# A nanobody interface with a Corynebacterium YPDG domain-containing protein

The target, a Corynebacterium YPDG domain-containing protein (possibly a single domain): AAQNDEFEPEYGDGNGKPGEDVTVPAPTFKDKDGKETKAPEGTKFTPGEGAPEGVKVDKTTGEITVPVPEGAKPGDKITVPVDVTYPDGTKDTVDVTVTV

The starting binder, a nanobody: QVQLVESGGGLVQAGGSLRLSCAASGFTLGDYALAWFRRAPGKEREFVAAIRWSSGRTYYADSVKGRFTISRDHAKNTVSLQMNSLRPEDTAVYYCAALNAYLGSVSRLESYDYWGQGTRVTVSA

In silico complex, binder last:
């Protein structure tokens, strides 16, 4: 079975203030049965196509750094697509939200 | 008064070309991405193409890659969509939209804060 069907990445939400960088911790993974598991060795993480400016994703851990612009207003949401690419070449895309 | 005004729509035969234009007024575009979305009859709006204003980086939906080109003109505060090799399935109302590029993903409809009223493109067989 394809690894993107065997594993489900989950990120928590982030919160931050204008002008700060927000760190969203590395994702956890679940298997087909919904049980916590580890990603296969060699799993890579990249920002999804079109991701907000300045977003960085740790290629190995999946940790996200999101710059909150100085002009952001309370209640604004920054939506970051993250591509999770498994060793078999299959991929999941997960949306991560940072609220100002 | 932030405004986006589209122009250039019309009727064209399949295989033909049209160029859409979107004039932006009332705001500074430096942190923005501008995009085209389209809505075919009976369907929801879908992403077509986007350009980040400052960098010029472009993004395209798979269905239009190689046929459509998005571009910007800093002097005129405009974004254009050159549509070549048009097909009947490209028939839609095309909308210009603007997004603060630090706040959302360029391909996601819900990320866009400002919208034009749309320009109709009809591609006849």
């Amino acid at each position: 079975a394809a690894q993107n069907d065997e594993f489900e990445p989950e990120y928590g939400d982030g919160n931050g203030k204008p002008g700060e960088d927000v760190t969203v911790p590395a994702p956890t993974f679940k298997d087909k049965d919904g049980k916590e598991t580890k990603a296969p060795e060699g799993t890579k993480f990249t920002p999804g196509e079109g991701a907000p400016e300045g977003v960085k994703v740790d290629k190995t851990t999946g940790e996200i750094t999101v710059p909150v612009p100085e002009g952001a207003k309370p209640g604004d949401k920054i939506t970051v697509p993250v591509d999770v690419t498994y060793p078999d070449g299959t991929k999941d895309t997960v949306d991560v939200t940072v609220t100002v | 008064q932030v405004q986006l005004v589209e122009s250039g729509g019309g009727l064209v035969q399949a295989g033909g070309s049209l160029r859409l234009s979107c004039a932006a007024s009332g705001f500074t575009l430096g942190d923005y991405a501008l995009a085209w979305f389209r809505r075919a009859p009976g369907k929801e709006r879908e992403f077509v193409a986007a350009i980040r204003w400052s960098s010029g980086r472009t993004y395209y939906a798979d269905s239009v890659k190689g046929r459509f080109t998005i571009s910007r003109d800093h002097a005129k505060n405009t974004v254009s969509l050159q549509m070549n090799s048009l097909r009947p399935e490209d028939t839609a109302v095309y909308y210009c939209a603007a997004l603060n590029a630090y706040l959302g993903s360029v391909s996601r409809l819900e990320s866009y804060d400002y919208w034009g009223q749309g320009t109709r493109v009809t591609v006849s067989a």

Numbering is sequential along each chain, with no antibody scheme. The binder's CDR2 and CDR3 loops meet a site comprising the target's E49–E53 loop, its loop residue P69, and its strand residues I78, T79, P81 and D95.

All structures and effects on binding here are computed, not measured. Each mutant makes replacements in the baseline, the best binder so far.

## CDR3 and the edges of the site

Problem: Does G104Y, in CDR3, give the target a stronger partner than the baseline?

Solution: No, a far weaker one is predicted. Glycine lightly brushes target G50, A51, P52 and T79, whereas the mutant cannot be placed reliably. There is probably little room for a ring.

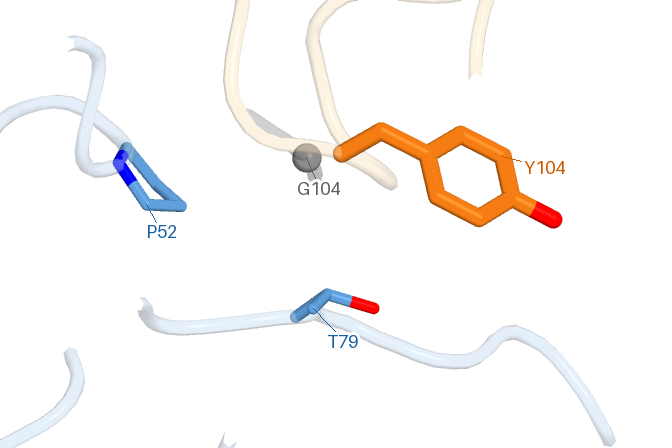
G104Y near target P52 and T79, with the old residue gray, the new orange and the target blue. In every panel, a dashed line is a polar contact in that particular model; the text counts only contacts that most of the models share.

Problem: Is G104S bad news for binding?

Solution: Yes, predicted binding weakens. Even serine leaves the binder's placement uncertain, suggesting that this position needs glycine's small size or backbone freedom.

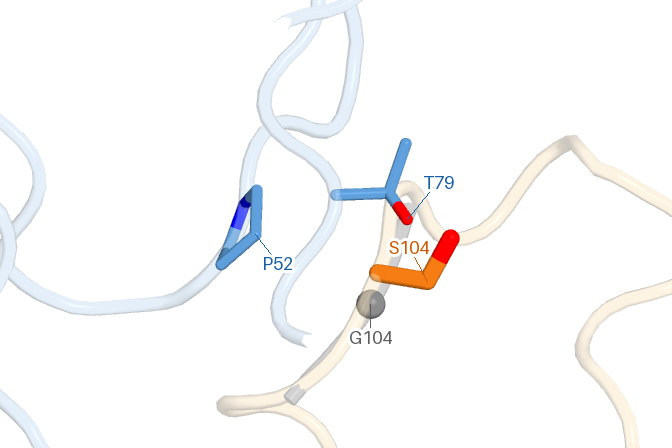
G104S near target P52 and T79.

Problem: Which way does binding move with Y59R in CDR2 and S105G in CDR3?

Solution: Sharply downward, in the prediction. Baseline Y59 rests against target E49 and G50, and S105 against target P81. The mutant has no dependable structure, and neither replacement can be blamed alone.

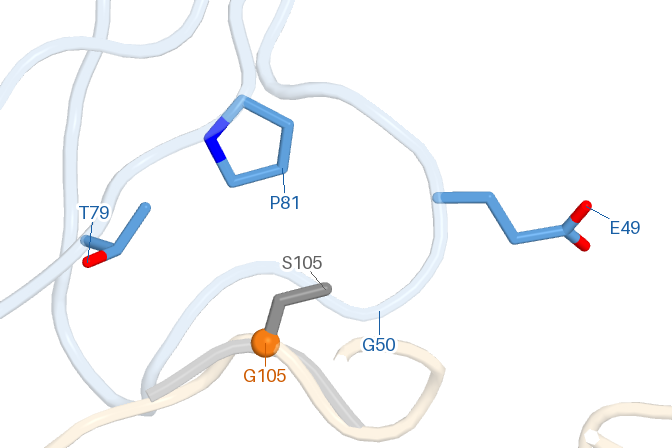
S105G laid onto the earlier pose, near target E49, G50, T79 and P81.

Problem: Does R108L, in CDR3, make a stronger partner?

Solution: No, a weaker one is expected. Arginine forms a salt bridge with target D95, which uncharged leucine cannot replace. That loss is a likely cause, though the mutant's placement is uncertain.

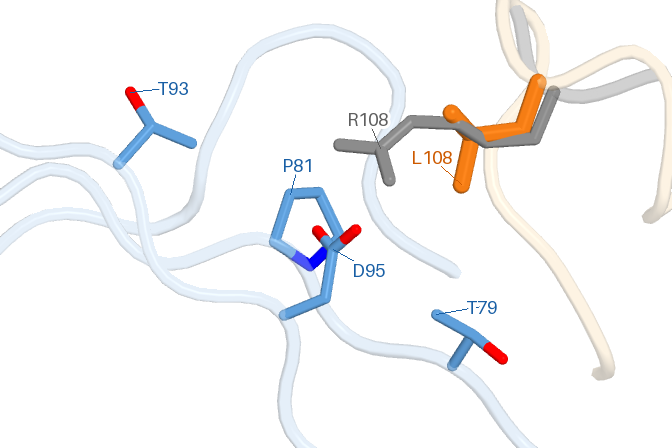
R108L near target T79, P81, T93 and D95.

Problem: Is L103Y, in CDR3, bad news for binding?

Solution: No, predicted binding improves, and this mutant becomes the baseline. Tyrosine keeps leucine's contacts with target P69 and I78 and its backbone hydrogen bond to target T79. It also touches and hydrogen-bonds to target D76, plausibly explaining the gain.

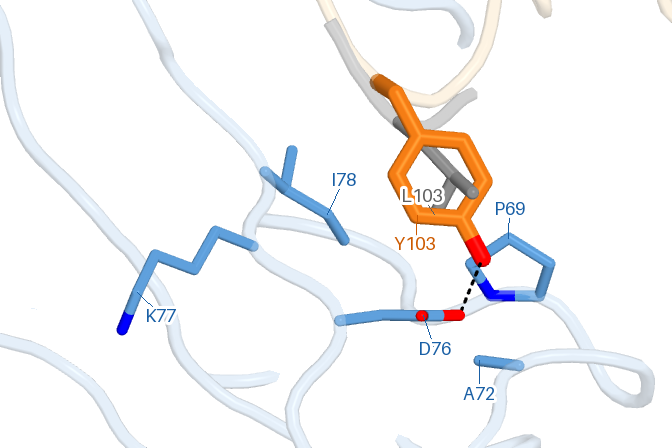
L103Y near target P69, D76 and I78.

## Along the target's E49–E53 loop

Problem: In which direction does R52Y, in CDR2, shift binding?

Solution: Downward, as modelled. Tyrosine retains hydrogen bonds to the backbone of target G50 and A51 but loses arginine's salt bridge to target E53. Binder S55 gains a hydrogen bond and binder R57 a salt bridge to that glutamate, apparently without compensating fully.

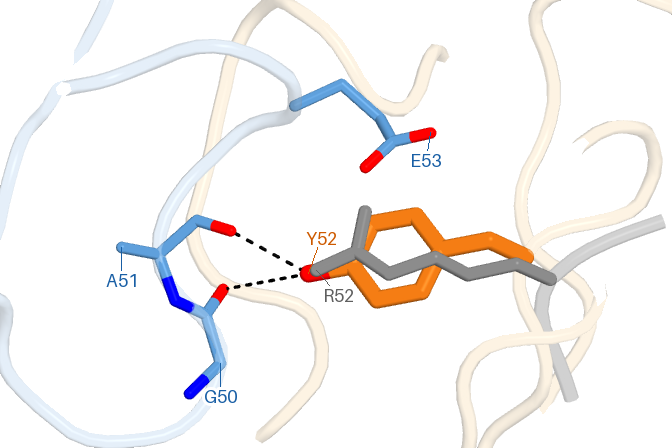
R52Y near target G50, A51 and E53.

Problem: Do A101P and Y103S, both in CDR3, make a stronger partner?

Solution: No, a much weaker one is predicted, with no reliable placement. Proline lacks an amide hydrogen and may disrupt alanine's backbone bond to target E53, while serine probably cannot reach tyrosine's contacts. This mutant cannot separate those effects.

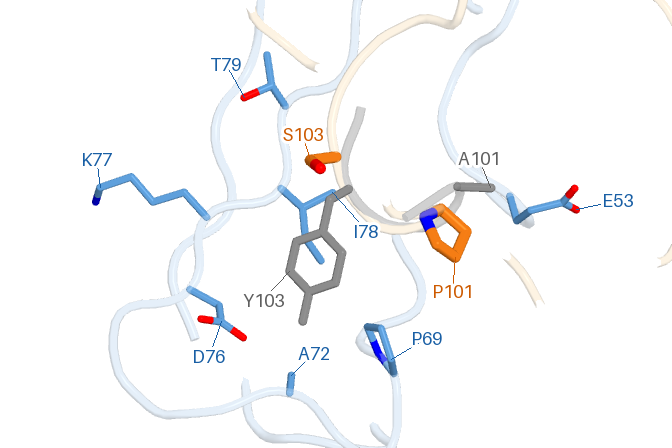
A101P and Y103S laid onto the earlier pose, near target E53, P69, D76 and I78.

Problem: Are S105P and S107L, in CDR3, bad news for binding?

Solution: No, predicted binding improves greatly, and both join the baseline. Proline trades serine's hydrogen bond to the target E49 backbone for contact with target T79, still touching target P81. Leucine lies against target E49, which serine only grazed. Binder Y103 loses its hydrogen bond to target D76. A stiffer loop and closer packing may outweigh the lost bonds, but neither replacement can claim the credit alone.

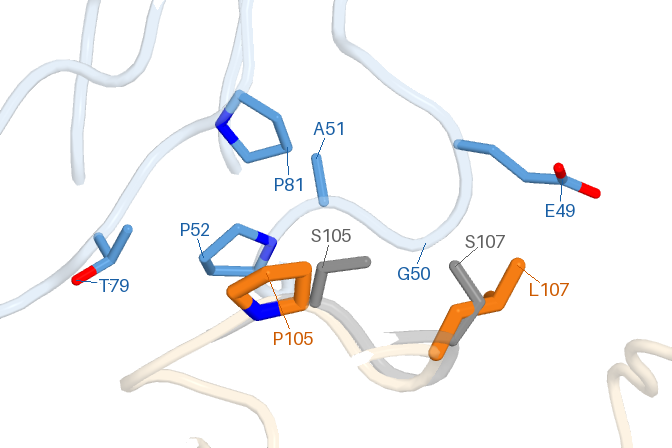
S105P and S107L near target E49, T79 and P81.

## CDR3 against the target's strands

Problem: Which way does Y103W move binding?

Solution: Steeply downward, by prediction. Tryptophan keeps tyrosine's contacts and adds target A72 and K77, so the contacts do not explain the loss. The larger ring may fit awkwardly.

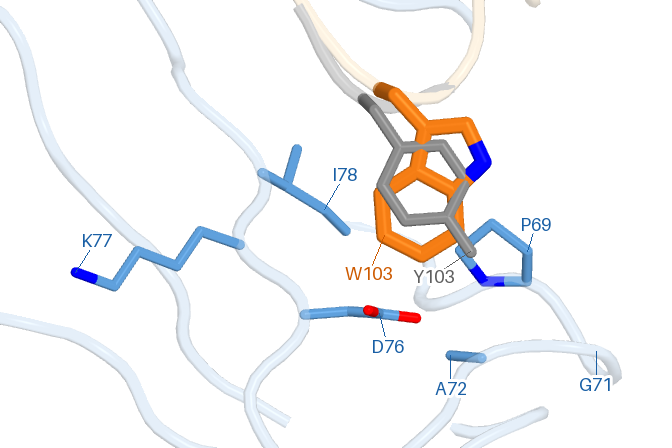
Y103W near target P69, A72, D76, K77 and I78.

Problem: Does Y103S alone give the target a stronger partner?

Solution: No, a far weaker one is expected. The backbone bond to target T79 survives, but contact with target P69, D76 and I78 disappears. Serine seems too small to cover this patch.

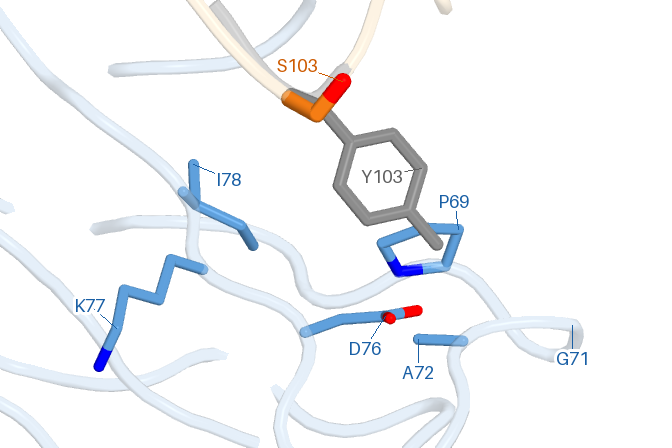
Y103S near target P69, D76 and I78.

Problem: Are Y103Q and G104F together bad news?

Solution: Yes, predicted binding falls sharply. Glutamine leaves target P69 and I78, lying against D76 and K77 and hydrogen-bonding to the latter's backbone. Phenylalanine only skims target G50 and T79, and binder V106 stops resting against G50. Either replacement could be responsible.

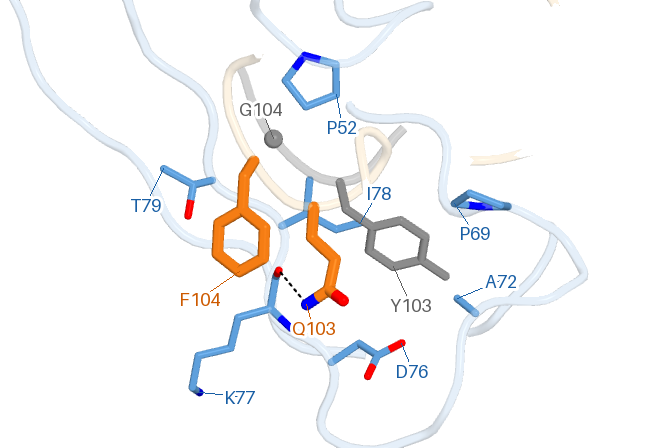
Y103Q and G104F near target P52, D76, K77 and T79.

Problem: Where does binding go with Y102V and G104K in CDR3?

Solution: Downward, as computed. Valine keeps tyrosine's contact with target P69 but not E53, and binder A101 loses its backbone bond to that glutamate. Lysine, like glycine, hardly engages the target. Their separate contributions are unknown.

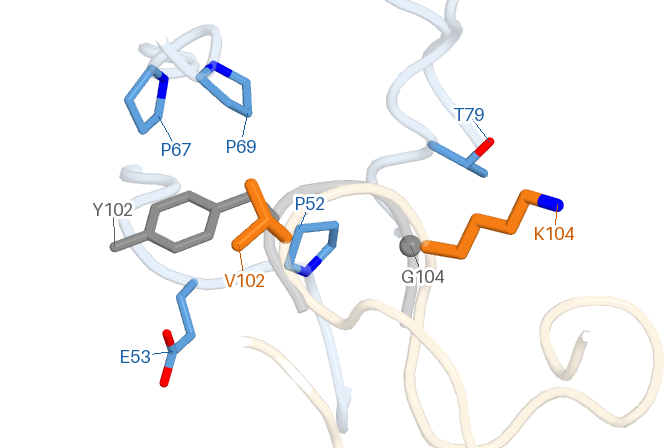
Y102V and G104K near target P52, E53, P69 and T79.

Problem: Does A101V make a stronger partner?

Solution: No, a roughly equivalent one is predicted, so the baseline keeps alanine. Valine preserves the backbone bond to target E53 and also leans against that residue, without evident benefit.

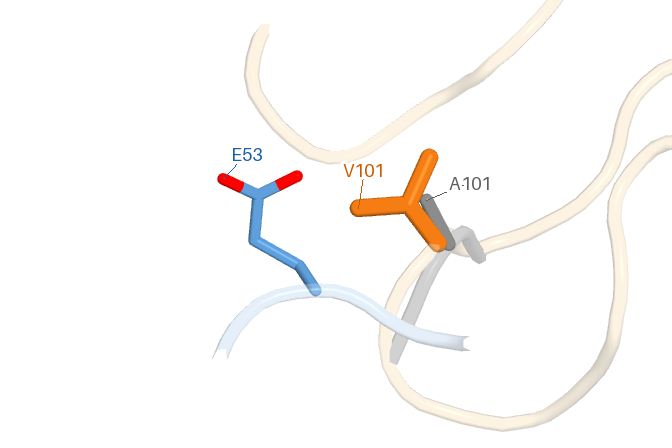
A101V near target E53.

Problem: Is Y103A bad news for binding?

Solution: Yes, a large loss is predicted. Alanine retains only the backbone bond to target T79. Binder A101 and Y102 also lose their hold on target E53, suggesting that side chain 103 helps position its neighbors.

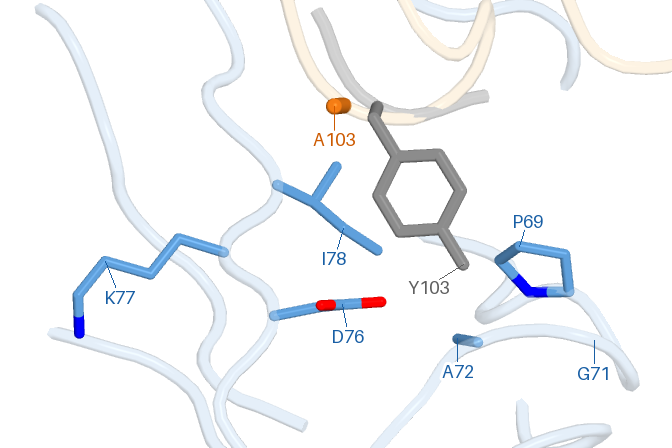
Y103A near target P69, D76 and I78.

Problem: In which direction does P105Q shift binding?

Solution: Far downward, as modelled. Glutamine keeps target P81, adds contact with target G50 and hydrogen-bonds to the target E49 backbone, while binder Y103 regains its bond to target D76. Proline's rigidity or its lost contact with target T79 apparently matters more.

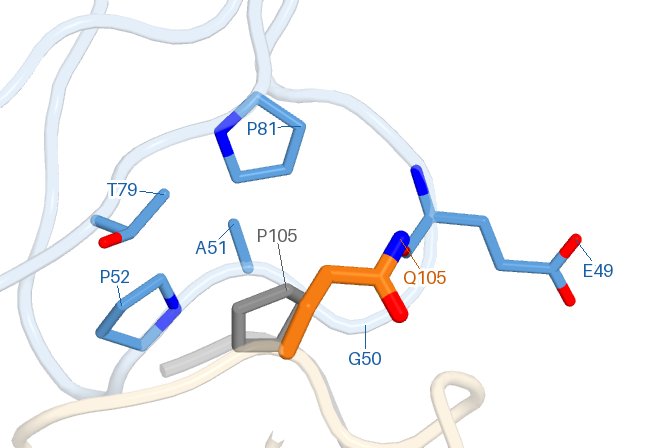
P105Q near target E49, G50, T79 and P81.

## The nonpolar patch and its acidic neighbors

Problem: Does Y103P give the target a stronger partner?

Solution: No, a much weaker one is predicted, without a trustworthy placement. Proline lacks tyrosine's reach toward target P69 and I78 and may break the backbone pairing with target T79.

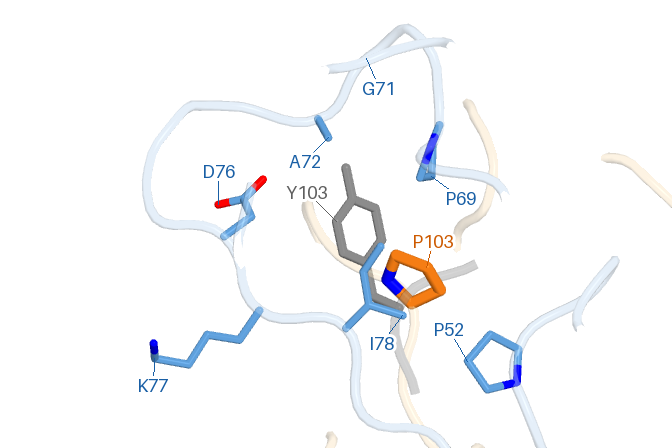
Y103P near target P69, D76 and I78.

Problem: Are Y103W and R108D together bad news?

Solution: Yes, expected binding drops greatly, and the complex cannot be modelled reliably. Aspartate could repel target D95, arginine's salt-bridge partner. However, Y103W alone is already very costly, so the share due to R108D is unclear.

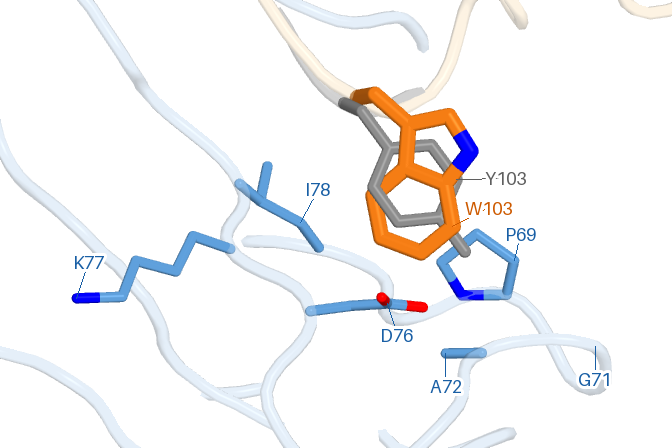
Y103W near target P69, A72, D76 and I78.

Problem: Which way does R52H move binding?

Solution: Downward, in the prediction. Histidine touches and hydrogen-bonds to target E53 but loses arginine's salt bridge and its bonds to the backbone of target G50 and A51. Binder Y103 bonds to target D76 but leaves I78. As with R52Y, losing the positive charge probably matters.

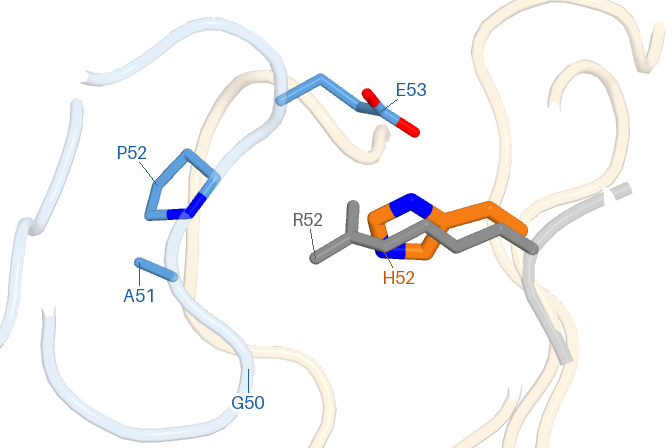
R52H near target G50, A51, P52 and E53.

Problem: Does Y103L make a stronger partner than the baseline?

Solution: No, an approximately equal one is predicted, and tyrosine stays. Leucine gives up target D76 but keeps target P69, I78 and the backbone bond to T79. Tyrosine's earlier advantage may have depended on its hydrogen bond to D76, which this baseline lacks.

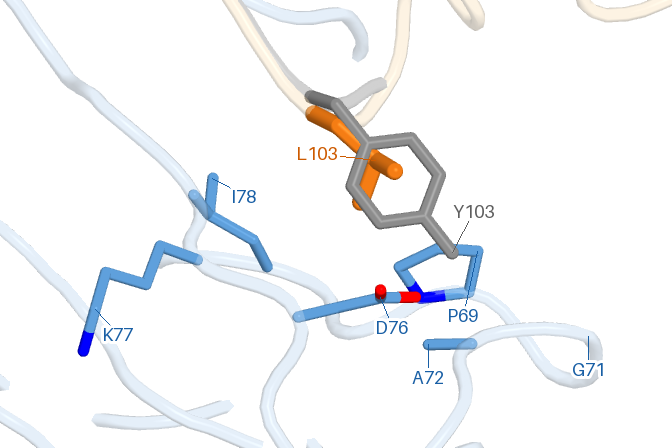
Y103L near target P69, D76 and I78.

## The whole interface

The best design carries L103Y, S105P and S107L. Its interface is confidently modelled, and its predicted binding is far better than the starting binder's.

Its sequence: QVQLVESGGGLVQAGGSLRLSCAASGFTLGDYALAWFRRAPGKEREFVAAIRWSSGRTYYADSVKGRFTISRDHAKNTVSLQMNSLRPEDTAVYYCAALNAYYGPVLRLESYDYWGQGTRVTVSA

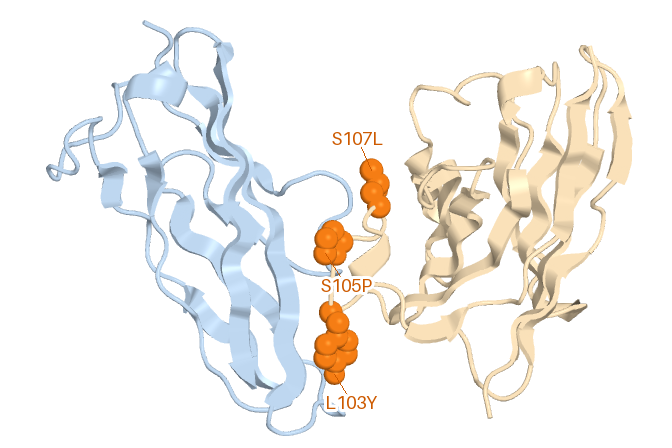
The whole complex, with the target pale blue, the binder pale orange and side chains differing from the start as orange spheres.

The predictions favor a CDR3 whose backbone pairs with the target's, joining binder positions 101, 103 and 106 to target E53, T79 and G50, respectively. Position 103 wants tyrosine or leucine over target P69 and I78. Glycine is preferred at 104 and proline at 105, accompanied by leucine at 107, whose own contribution is untested. Position 101 accepts alanine or valine.

Around this core, the predictions favor binder arginines at 52 and 108, facing target E53 and D95. Binder Y59 and Y102 provide further contact, though neither is varied alone. The replacements to avoid are small residues, proline or tryptophan at 103, added side chains at 104, glutamine at 105, and those that remove either arginine's charge.